# Fitting a two-helix minibinder to a Streptomyces DUF6892 protein

The surface this binder covers is part helix and part loop. On one side, a helix and the loop leading into it expose a hydrophobic patch bordered by glutamates. On the other, loops rich in glycine, alanine and acidic residues surround a tryptophan. The target is a DUF6892 domain-containing protein from Streptomyces, and the binder is a 63-residue miniprotein that lays two helices across it. Every structure and outcome here is computed, not measured.

Target sequence: MAAFKDFNLKLVVIDVLMYRQGLLTPAFDLDTRMRERGIEIPAVYVLENDIDDEILDESRTFFEELVIADELLAEVDLLCFDAGQEIYRHCAPAWGGEDDLFDIRSLDDLALLPNLKRVTAVHDGVLVAPGKWETFAARGIEAS

Starting binder: SYMSKNRYGLERLKEIYDEVLEHYKAAVAGGDTEKAAYLKGFVELVTVLVAKAKERYEAVLAQ

Computed backbone of the complex, before any changes:
């Protein structure tokens, strides 16, 4: 069982597999789950309860407990560290982007991605791990 | 293209504004006055949040 050290890096991997590629199913859909709880507008809910700066407990539990098969991890050839990824709306529906909530501080988990070839949004996104450019270069990963 | 955190925050808040406003208008049209009053408060709140995010984003661009 593959275990991620950095939860926020796991989220980017899940974004690729679950929302971009559809290989990791069934997809977590926050809007559907909150509507089933009687919450029509998730963003209003989190603003009203002053939790707009947190990953929702339901989302954290689901993604933390999600087991990703090694065969699926091997399908990941591209990661994007851009702030606009769909998974963030499933974690924090009114995230304002002005904090470190989704910042990735370690790339040790790249060892779990044997076929990763390219990464994007390295400078302006959520990736803040020290030595990130050197890490990608050492692994032969194209970074932009 | 890349989405910086400041740009994302502003664009997300604009989306939230549009969504809340649409629900507010529907509540008014449907005669649901309690829901309309509730949502009007959030339209006003999100208006302030958008203005603040815009100021922060413009300050970043000016650097």
């Amino acid at each position: 069982m593959a275990a991620f050290k950095d939860f926020n890096l796991k989220l980017v991997v899940i974004d690729v597999l679950m929302y971009r590629q559809g290989l990791l199913t069934p997809a977590f859909d926050l809007d559907t789950r909150m509507r089933e709880r009687g919450i029509e507008i998730p963003a209003v809910y989190v603003l009203e309860n002053d939790i707009d700066d947190e990953i929702l407990d339901e989302s954290r539990t689901f993604f933390e407990e999600l087991v990703i098969a090694d065969e699926l991890l091997a399908e990941v050839d591209l990661l994007c560290f851009d702030a606009g990824q769909e998974i963030y709306r499933h974690c924090a529906p009114a995230w304002g982007g002005e904090d470190d909530l989704f910042d990735i501080r370690s790339l040790d988990d790249l060892a779990l991605l044997p076929n990763l070839k390219r990464v994007t949004a390295v400078h302006d996104g959520v990736l803040v791990a020290p030595g990130k450019w050197e890490t990608f270069a050492a692994r032969g990963i194209e970074a932009s | 293209s890349y989405m910086s955190k400041n740009r994302y925050g502003l664009e997300r808040l604009k989306e939230i504004y549009d969504e809340v406003l649409e629900h507010y208008k529907a509540a008014v049209a449907g005669g649901d006055t309690e829901k309309a009053a509730y949502l009007k408060g959030f339209v006003e709140l999100v208006t302030v949040l958008v203005a603040k995010a815009k100021e922060r984003y413009e300050a970043v661009l000016a650097q």

Each trial alters the incumbent, meaning the best design so far, and is compared with it. Changes are always in the binder and carry forward only when the variant becomes the incumbent.

## Trial 1: Position 1

The change is S to N at position 1, where the binder's leading serine only grazes target D82. It is expected to help, and the variant becomes the incumbent. The asparagine has no steady partner on the target, so the contacts do not explain the gain.

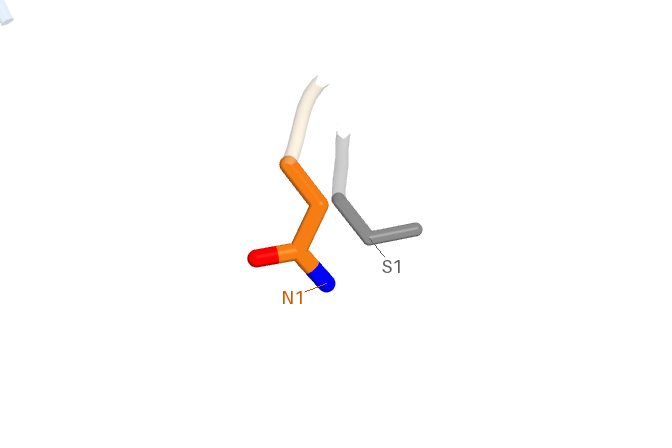
S to N at position 1, with the old side chain gray and the new one orange; target residues, blue in other close-ups, are too distant to be drawn. Only one of the repeated predictions is pictured each time, with dashes for its possible hydrogen bonds; the text counts only contacts that most of the models share.

## Trial 2: Position 4

S to Y at position 4 enlarges a first-helix residue that brushes target A83 and D124. The modelled interaction gets much weaker. The tyrosine rests against target D82 and D124 and hydrogen bonds to D82, but fitting a large ring between these acidic loops may cost more than the contacts return.

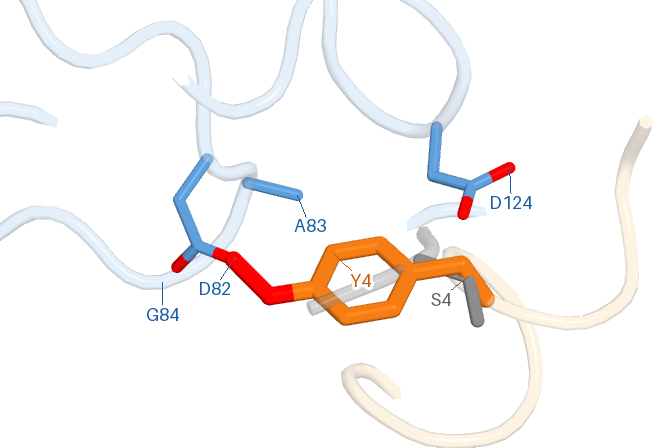
S to Y at position 4, beside target D82, A83, G84 and D124.

## Trial 3: Position 38

In the second helix, binder Y38 lies against target V44 and E48 and hydrogen bonds to E48. Y to F at position 38 removes its hydroxyl. The calculation finds little difference, so the incumbent stays. The phenylalanine keeps both packing contacts, suggesting that the ring matters more than the hydrogen bond, although new contacts from binder S4 and F42 could be compensating.

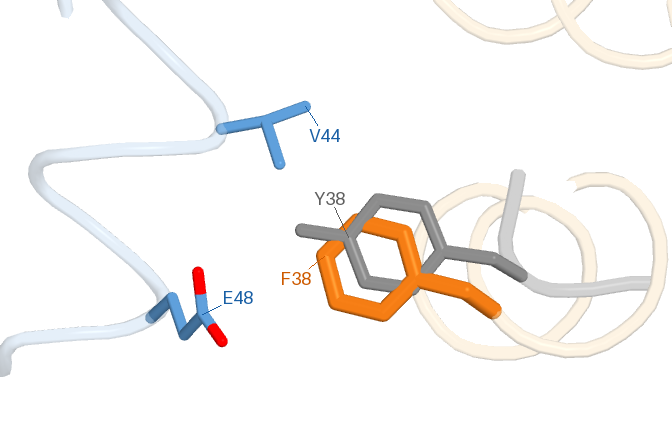
Y to F at position 38, with target V44 and E48.

## Trial 4: Position 46

V to F at position 46 replaces a second-helix valine that just reaches target L47. The change is computed to be roughly neutral and is not kept. The ring now packs against that leucine and other contacts appear, while binder H23 loses its hydrogen bond to target E40. The gains and the loss may cancel.

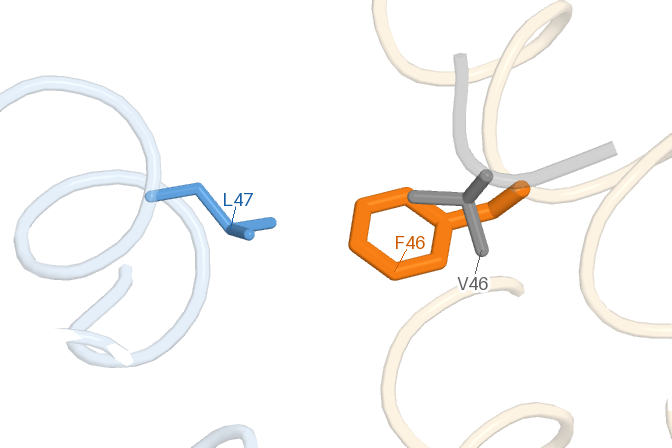
V to F at position 46, next to target L47.

## Trial 5: Position 56

Late in the second helix, binder R56 leans on target E98 and forms a salt bridge with it. R to H at position 56 is expected to hurt. Histidine keeps the contact but loses the bridge, probably because it is shorter and mostly uncharged.

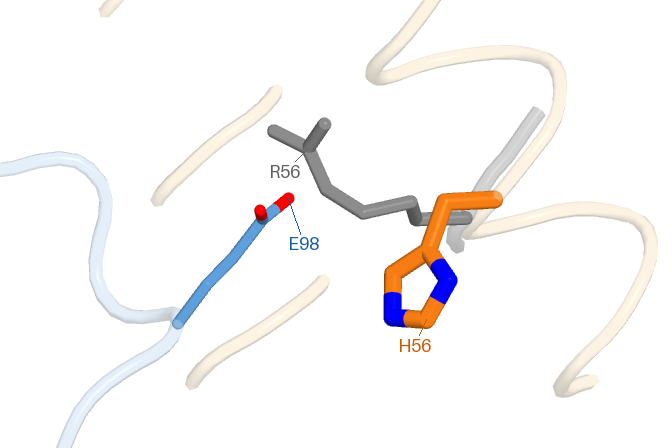
R to H at position 56, with target E98.

## Trial 6: Position 16

I to M at position 16 alters a first-helix residue seated on target A43 and A94. The calculation strongly disfavors it. Methionine touches the same alanines, so the contacts give no clear reason. One possibility is that branched isoleucine fills this spot more snugly than a long, flexible chain.

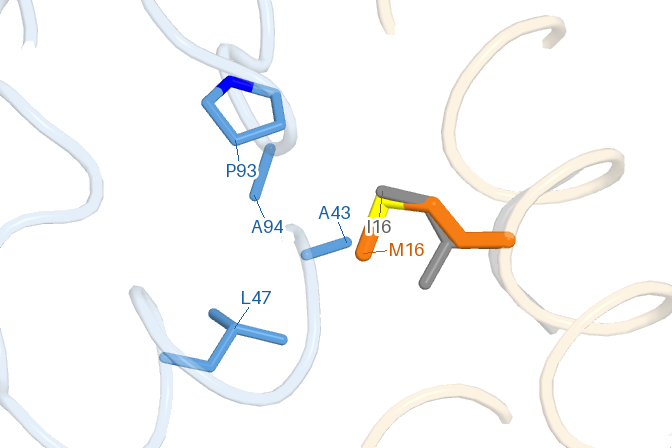
I to M at position 16, among target A43, L47, P93 and A94.

## Trial 7: Positions 4, 6 and 47

Three changes come together: S to T at position 4, N to V at position 6, and T to I at position 47. In the first helix, S4 lightly touches target A83 and D124, and N6 hydrogen bonds to target E98. Binder T47, in the second, has no steady contact.

The set is computed to be very unfavorable. The new threonine hydrogen bonds to the backbone of target D124, the valine merely rests on target E98, and the isoleucine finds no partner. Trading a hydrogen bond for a greasy group beside a carboxylate may be costly, but no single change can be blamed.

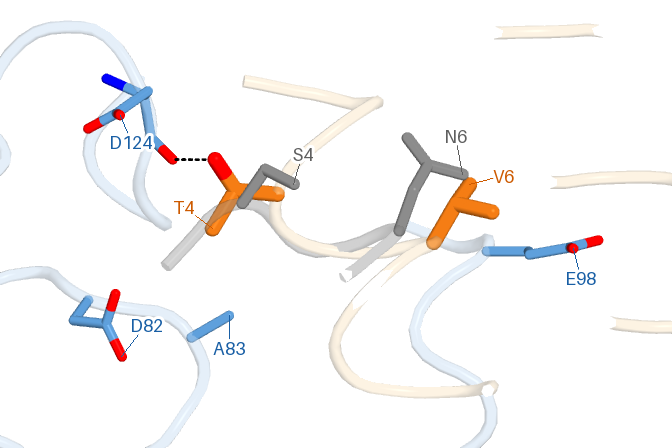
S to T at position 4 and N to V at position 6, with target D82, A83, E98 and D124.

## Trial 8: Positions 3, 6 and 49

This trial combines M to A at position 3, N to E at position 6, and L to Y at position 49. The backbone of binder M3 hydrogen bonds to target D82 and A83, binder N6 bonds to target E98, and the second helix's L49 skims target L47.

The modelled interaction is about as strong as before, and the incumbent remains. The alanine's backbone bonds to target D124 instead, the glutamate has no steady contact, and the tyrosine packs against target L47. Binder R7 also gains a salt bridge to target D82, so opposing effects could be hidden here.

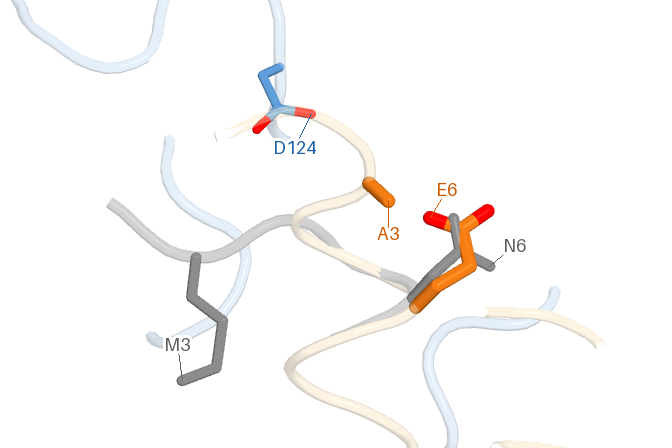
M to A at position 3 and N to E at position 6 near target D124, with the old binder laid onto the new pose.

## Trial 9: Position 38

Y to A at position 38 removes the ring that covers target V44 and E48, along with its hydrogen bond. This is expected to hurt badly. Alanine makes no steady contact with the target. Since phenylalanine is tolerated in trial 3, the ring's packing is the likely contribution of this position.

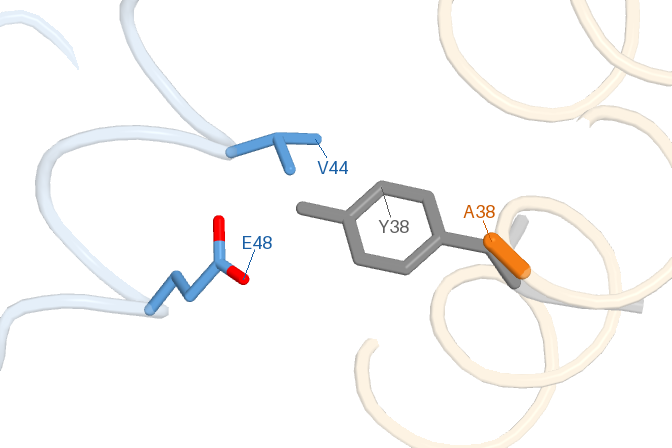
Y to A at position 38, with target V44 and E48.

## Trial 10: Position 8

Binder Y8, in the first helix, nestles against target A83, G84 and W95. With Y to L at position 8, the modelled interaction becomes far weaker. Leucine touches target G96 instead, the binder shifts, and its K5 and H23 lose hydrogen bonds. The tyrosine seems to help set the position of the whole helix.

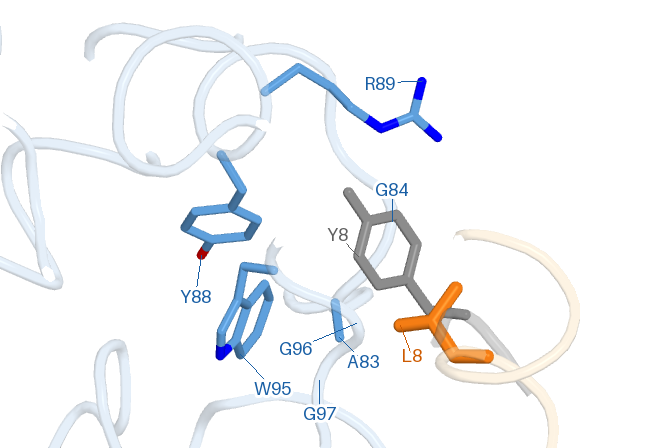
Y to L at position 8, with target residues including A83, G84, W95 and G96.

## Trial 11: Position 23

H to M at position 23 replaces a first-helix histidine that sits against target E40 and I41 and hydrogen bonds to E40. The calculation disfavors the change. Methionine preserves the packing but not the bond, and binder E19 loses touch with target I41. A polar side chain probably suits this acidic edge better.

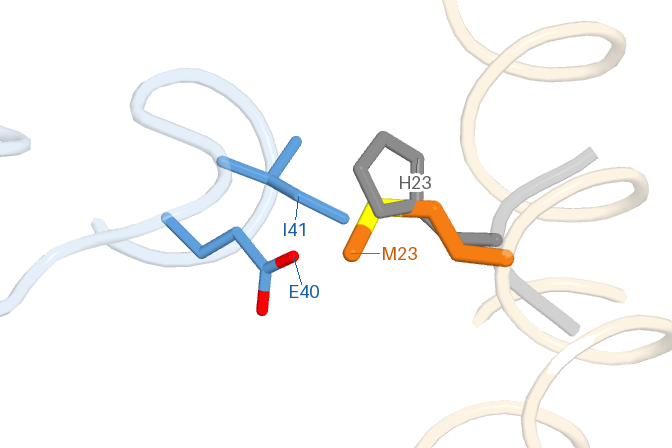
H to M at position 23, beside target E40 and I41.

## Trial 12: Positions 2, 4 and 8

The first helix takes Y to H at position 2, S to T at position 4, and Y to W at position 8. Beforehand, binder Y2 rests on target A121, S4 grazes target A83 and D124, and Y8 meets target A83, G84 and W95.

Together they are computed to be unfavorable. The histidine has no steady contact, the threonine lies on target D124, and the tryptophan exchanges target W95 for D82. Leaving W95 echoes trial 10, though its effect is not isolated.

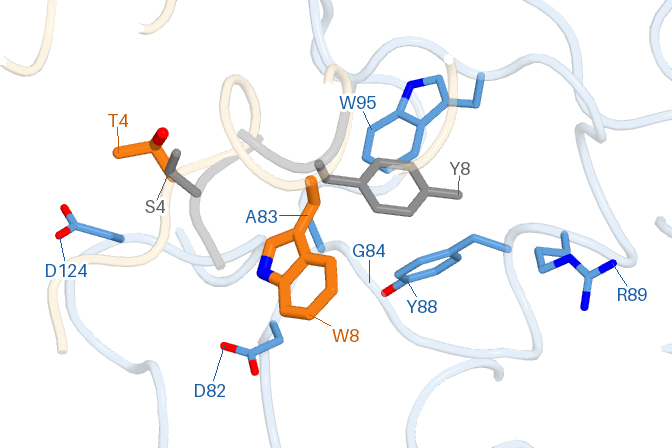
Y to W at position 8 and S to T at position 4, with target residues including D82, A83, G84, W95 and D124.

## Trial 13: Positions 8, 9 and 15

Here Y to W at position 8 joins G to Y at position 9 and E to Y at position 15. Binder Y8 contacts target A83, G84 and W95, G9 brushes target G96, and E15 forms a salt bridge with target R89.

The combination is heavily disfavored by the calculation. The tryptophan hydrogen bonds to target D82, and binder Y9 covers target W95 and G96. However, the salt bridge disappears, as does the bond from binder R12 to the backbone of target P93. Crowding and lost polar contacts could both contribute.

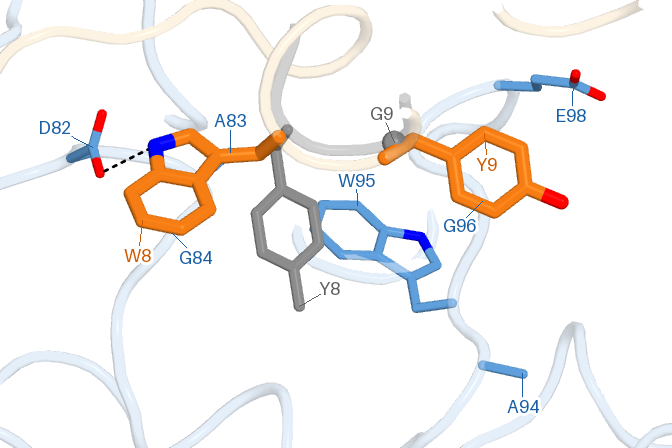
Y to W at position 8 and G to Y at position 9, with target residues including D82, A83, G84, W95 and G96.

## Trial 14: Position 42

F to Y at position 42 adds a hydroxyl to a second-helix ring lying on target V44 and E48. The modelled interaction weakens sharply. The tyrosine hydrogen bonds to target E48, but the pose shifts: binder Y8 leaves target G84 and W95, and binder Y38 leaves target V44. Making room for the hydroxyl apparently disturbs packing across the interface.

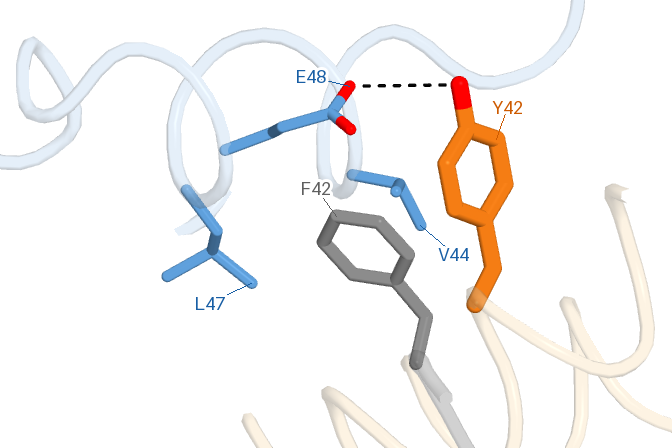
F to Y at position 42, with target V44, L47 and E48.

## Trial 15: Positions 2, 9 and 35

The changes are Y to N at position 2, G to A at position 9, and K to H at position 35. Binder Y2 rests on target A121, G9 skims target G96, and the second helix's K35 forms a salt bridge with target E40.

The calculation favors the set, and all three enter the incumbent. The asparagine has no steady partner, the alanine packs against target G96, and the histidine both touches and hydrogen bonds to target E40. Salt bridges also appear from binder R7 to target D82 and from binder E19 to target R35. These may contribute, but this trial cannot credit any one change.

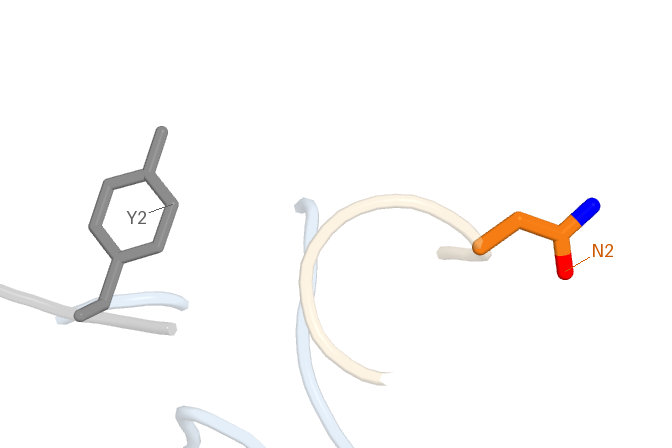
Y to N at position 2, with the old binder laid onto the new pose and no target residue near enough to draw.

## Trial 16: Position 19

In the first helix, binder E19 now pairs with target R35 and leans on target I41. E to Y at position 19 is computed to be highly unfavorable. Tyrosine holds neither contact, and binder H23 loses its bond to target E40. The negative charge probably helps secure this end of the helix.

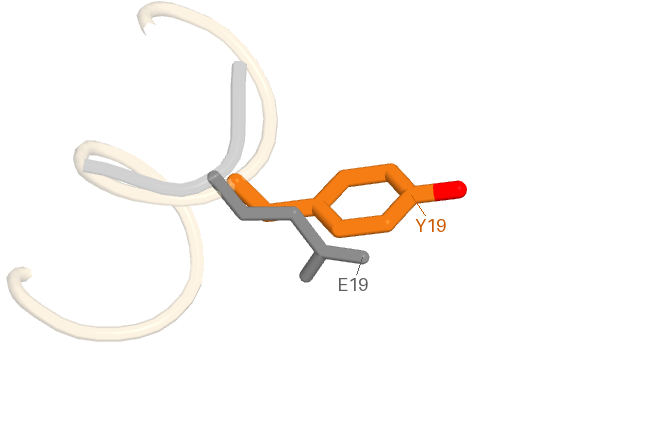
E to Y at position 19, with the old binder laid onto the new pose and no target residue within drawing range.

## Trial 17: Positions 1, 16 and 56

This variant carries N to Q at position 1, I to F at position 16, and R to Y at position 56. In the incumbent, N1 grazes target H123 and D124, I16 sits on target A43 and A94, and R56 pairs with target E98.

The trio is expected to hurt greatly. The prediction cannot place the binder reliably, so no new contacts can be described. Trials 5 and 6 make positions 56 and 16 plausible suspects.

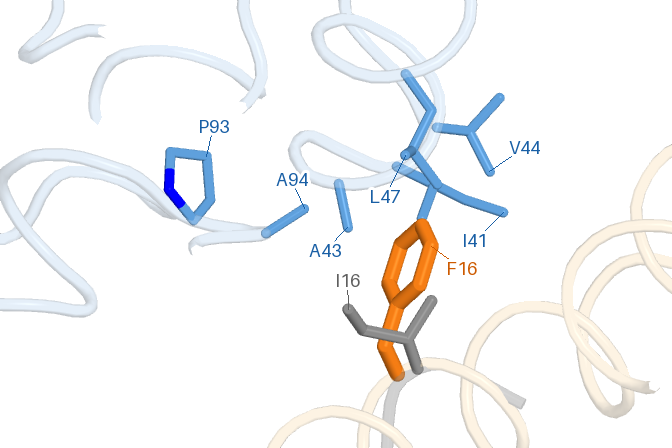
I to F at position 16, with the variant laid onto the earlier design's pose near target I41, A43, V44, L47, P93 and A94.

## Trial 18: Position 9

A to G at position 9 removes the methyl group resting on target G96 and restores the starting residue. The modelled interaction gets stronger, making this the incumbent. Glycine only skims target W95, G96 and G97, and may let the helix settle more comfortably against that loop. The gain in trial 15 therefore probably comes from position 2, position 35 or both.

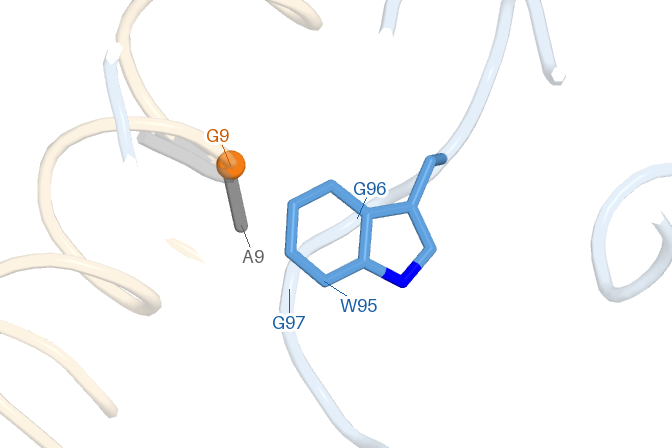
A to G at position 9, beside target W95, G96 and G97.

## Trial 19: Position 5

K to Y at position 5 replaces a first-helix lysine that lies along target A83 and G97, hydrogen bonds to the backbone of target D99, and forms a salt bridge with target D103. The calculation strongly disfavors it. Tyrosine has no steady contact, and the binder adopts a different pose. A slender chain with a positive tip seems to anchor it in this acidic loop.

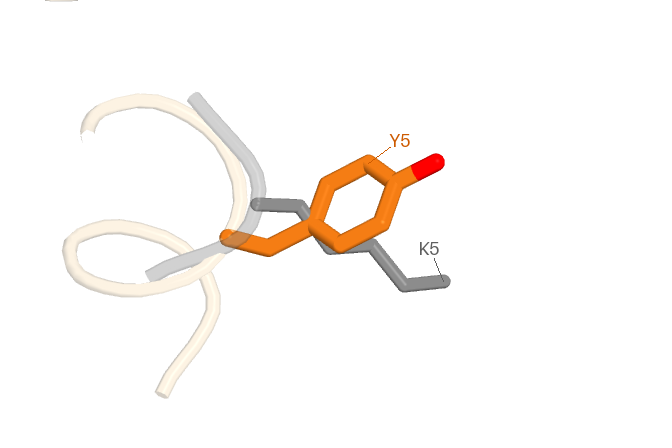
K to Y at position 5, with the old binder laid onto the new pose and no target residue close enough to draw.

## What this target wants

The best design is the incumbent from trial 18, computed to be far more favorable than the start. It carries S to N at position 1, Y to N at position 2, and K to H at position 35.

Final binder: NNMSKNRYGLERLKEIYDEVLEHYKAAVAGGDTEHAAYLKGFVELVTVLVAKAKERYEAVLAQ

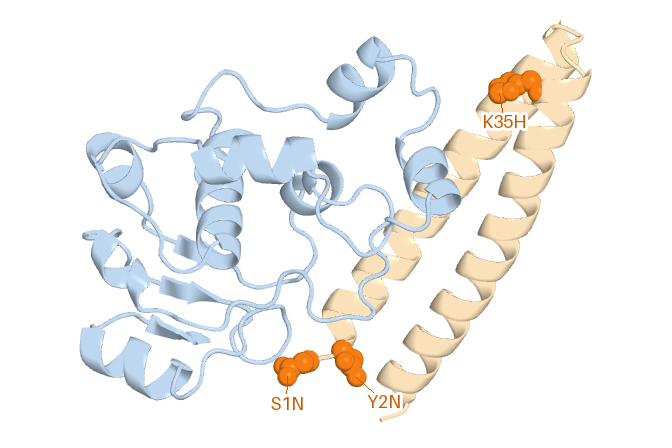
The final complex, with the target pale blue, the binder pale orange and the side chains that differ from the start as orange spheres.

The predictions favor a closely fitted core: tyrosine at binder position 8 against target A83, G84 and W95, isoleucine at 16 on target A43 and A94, and two rings over target V44 and E48. Position 38 accepts tyrosine or phenylalanine, whereas 42 prefers phenylalanine. Close to the target's loops, small residues are favored, with serine at 4 and glycine at 9.

Around that core, the predictions favor complementary polar partners: lysine at 5 for target D103, glutamate at 19 for target R35, arginine at 56 for target E98, and histidine at 23 for target E40. Binder E15 and H35 fit this pattern, though neither is tested alone.

They argue against bulk beside the loops, removing the ring at 8 or 38, and replacing the charges at 5, 19 or 56. An added hydrogen bond is also no guarantee of stronger predicted binding, especially when it comes with a shift that unseats the core.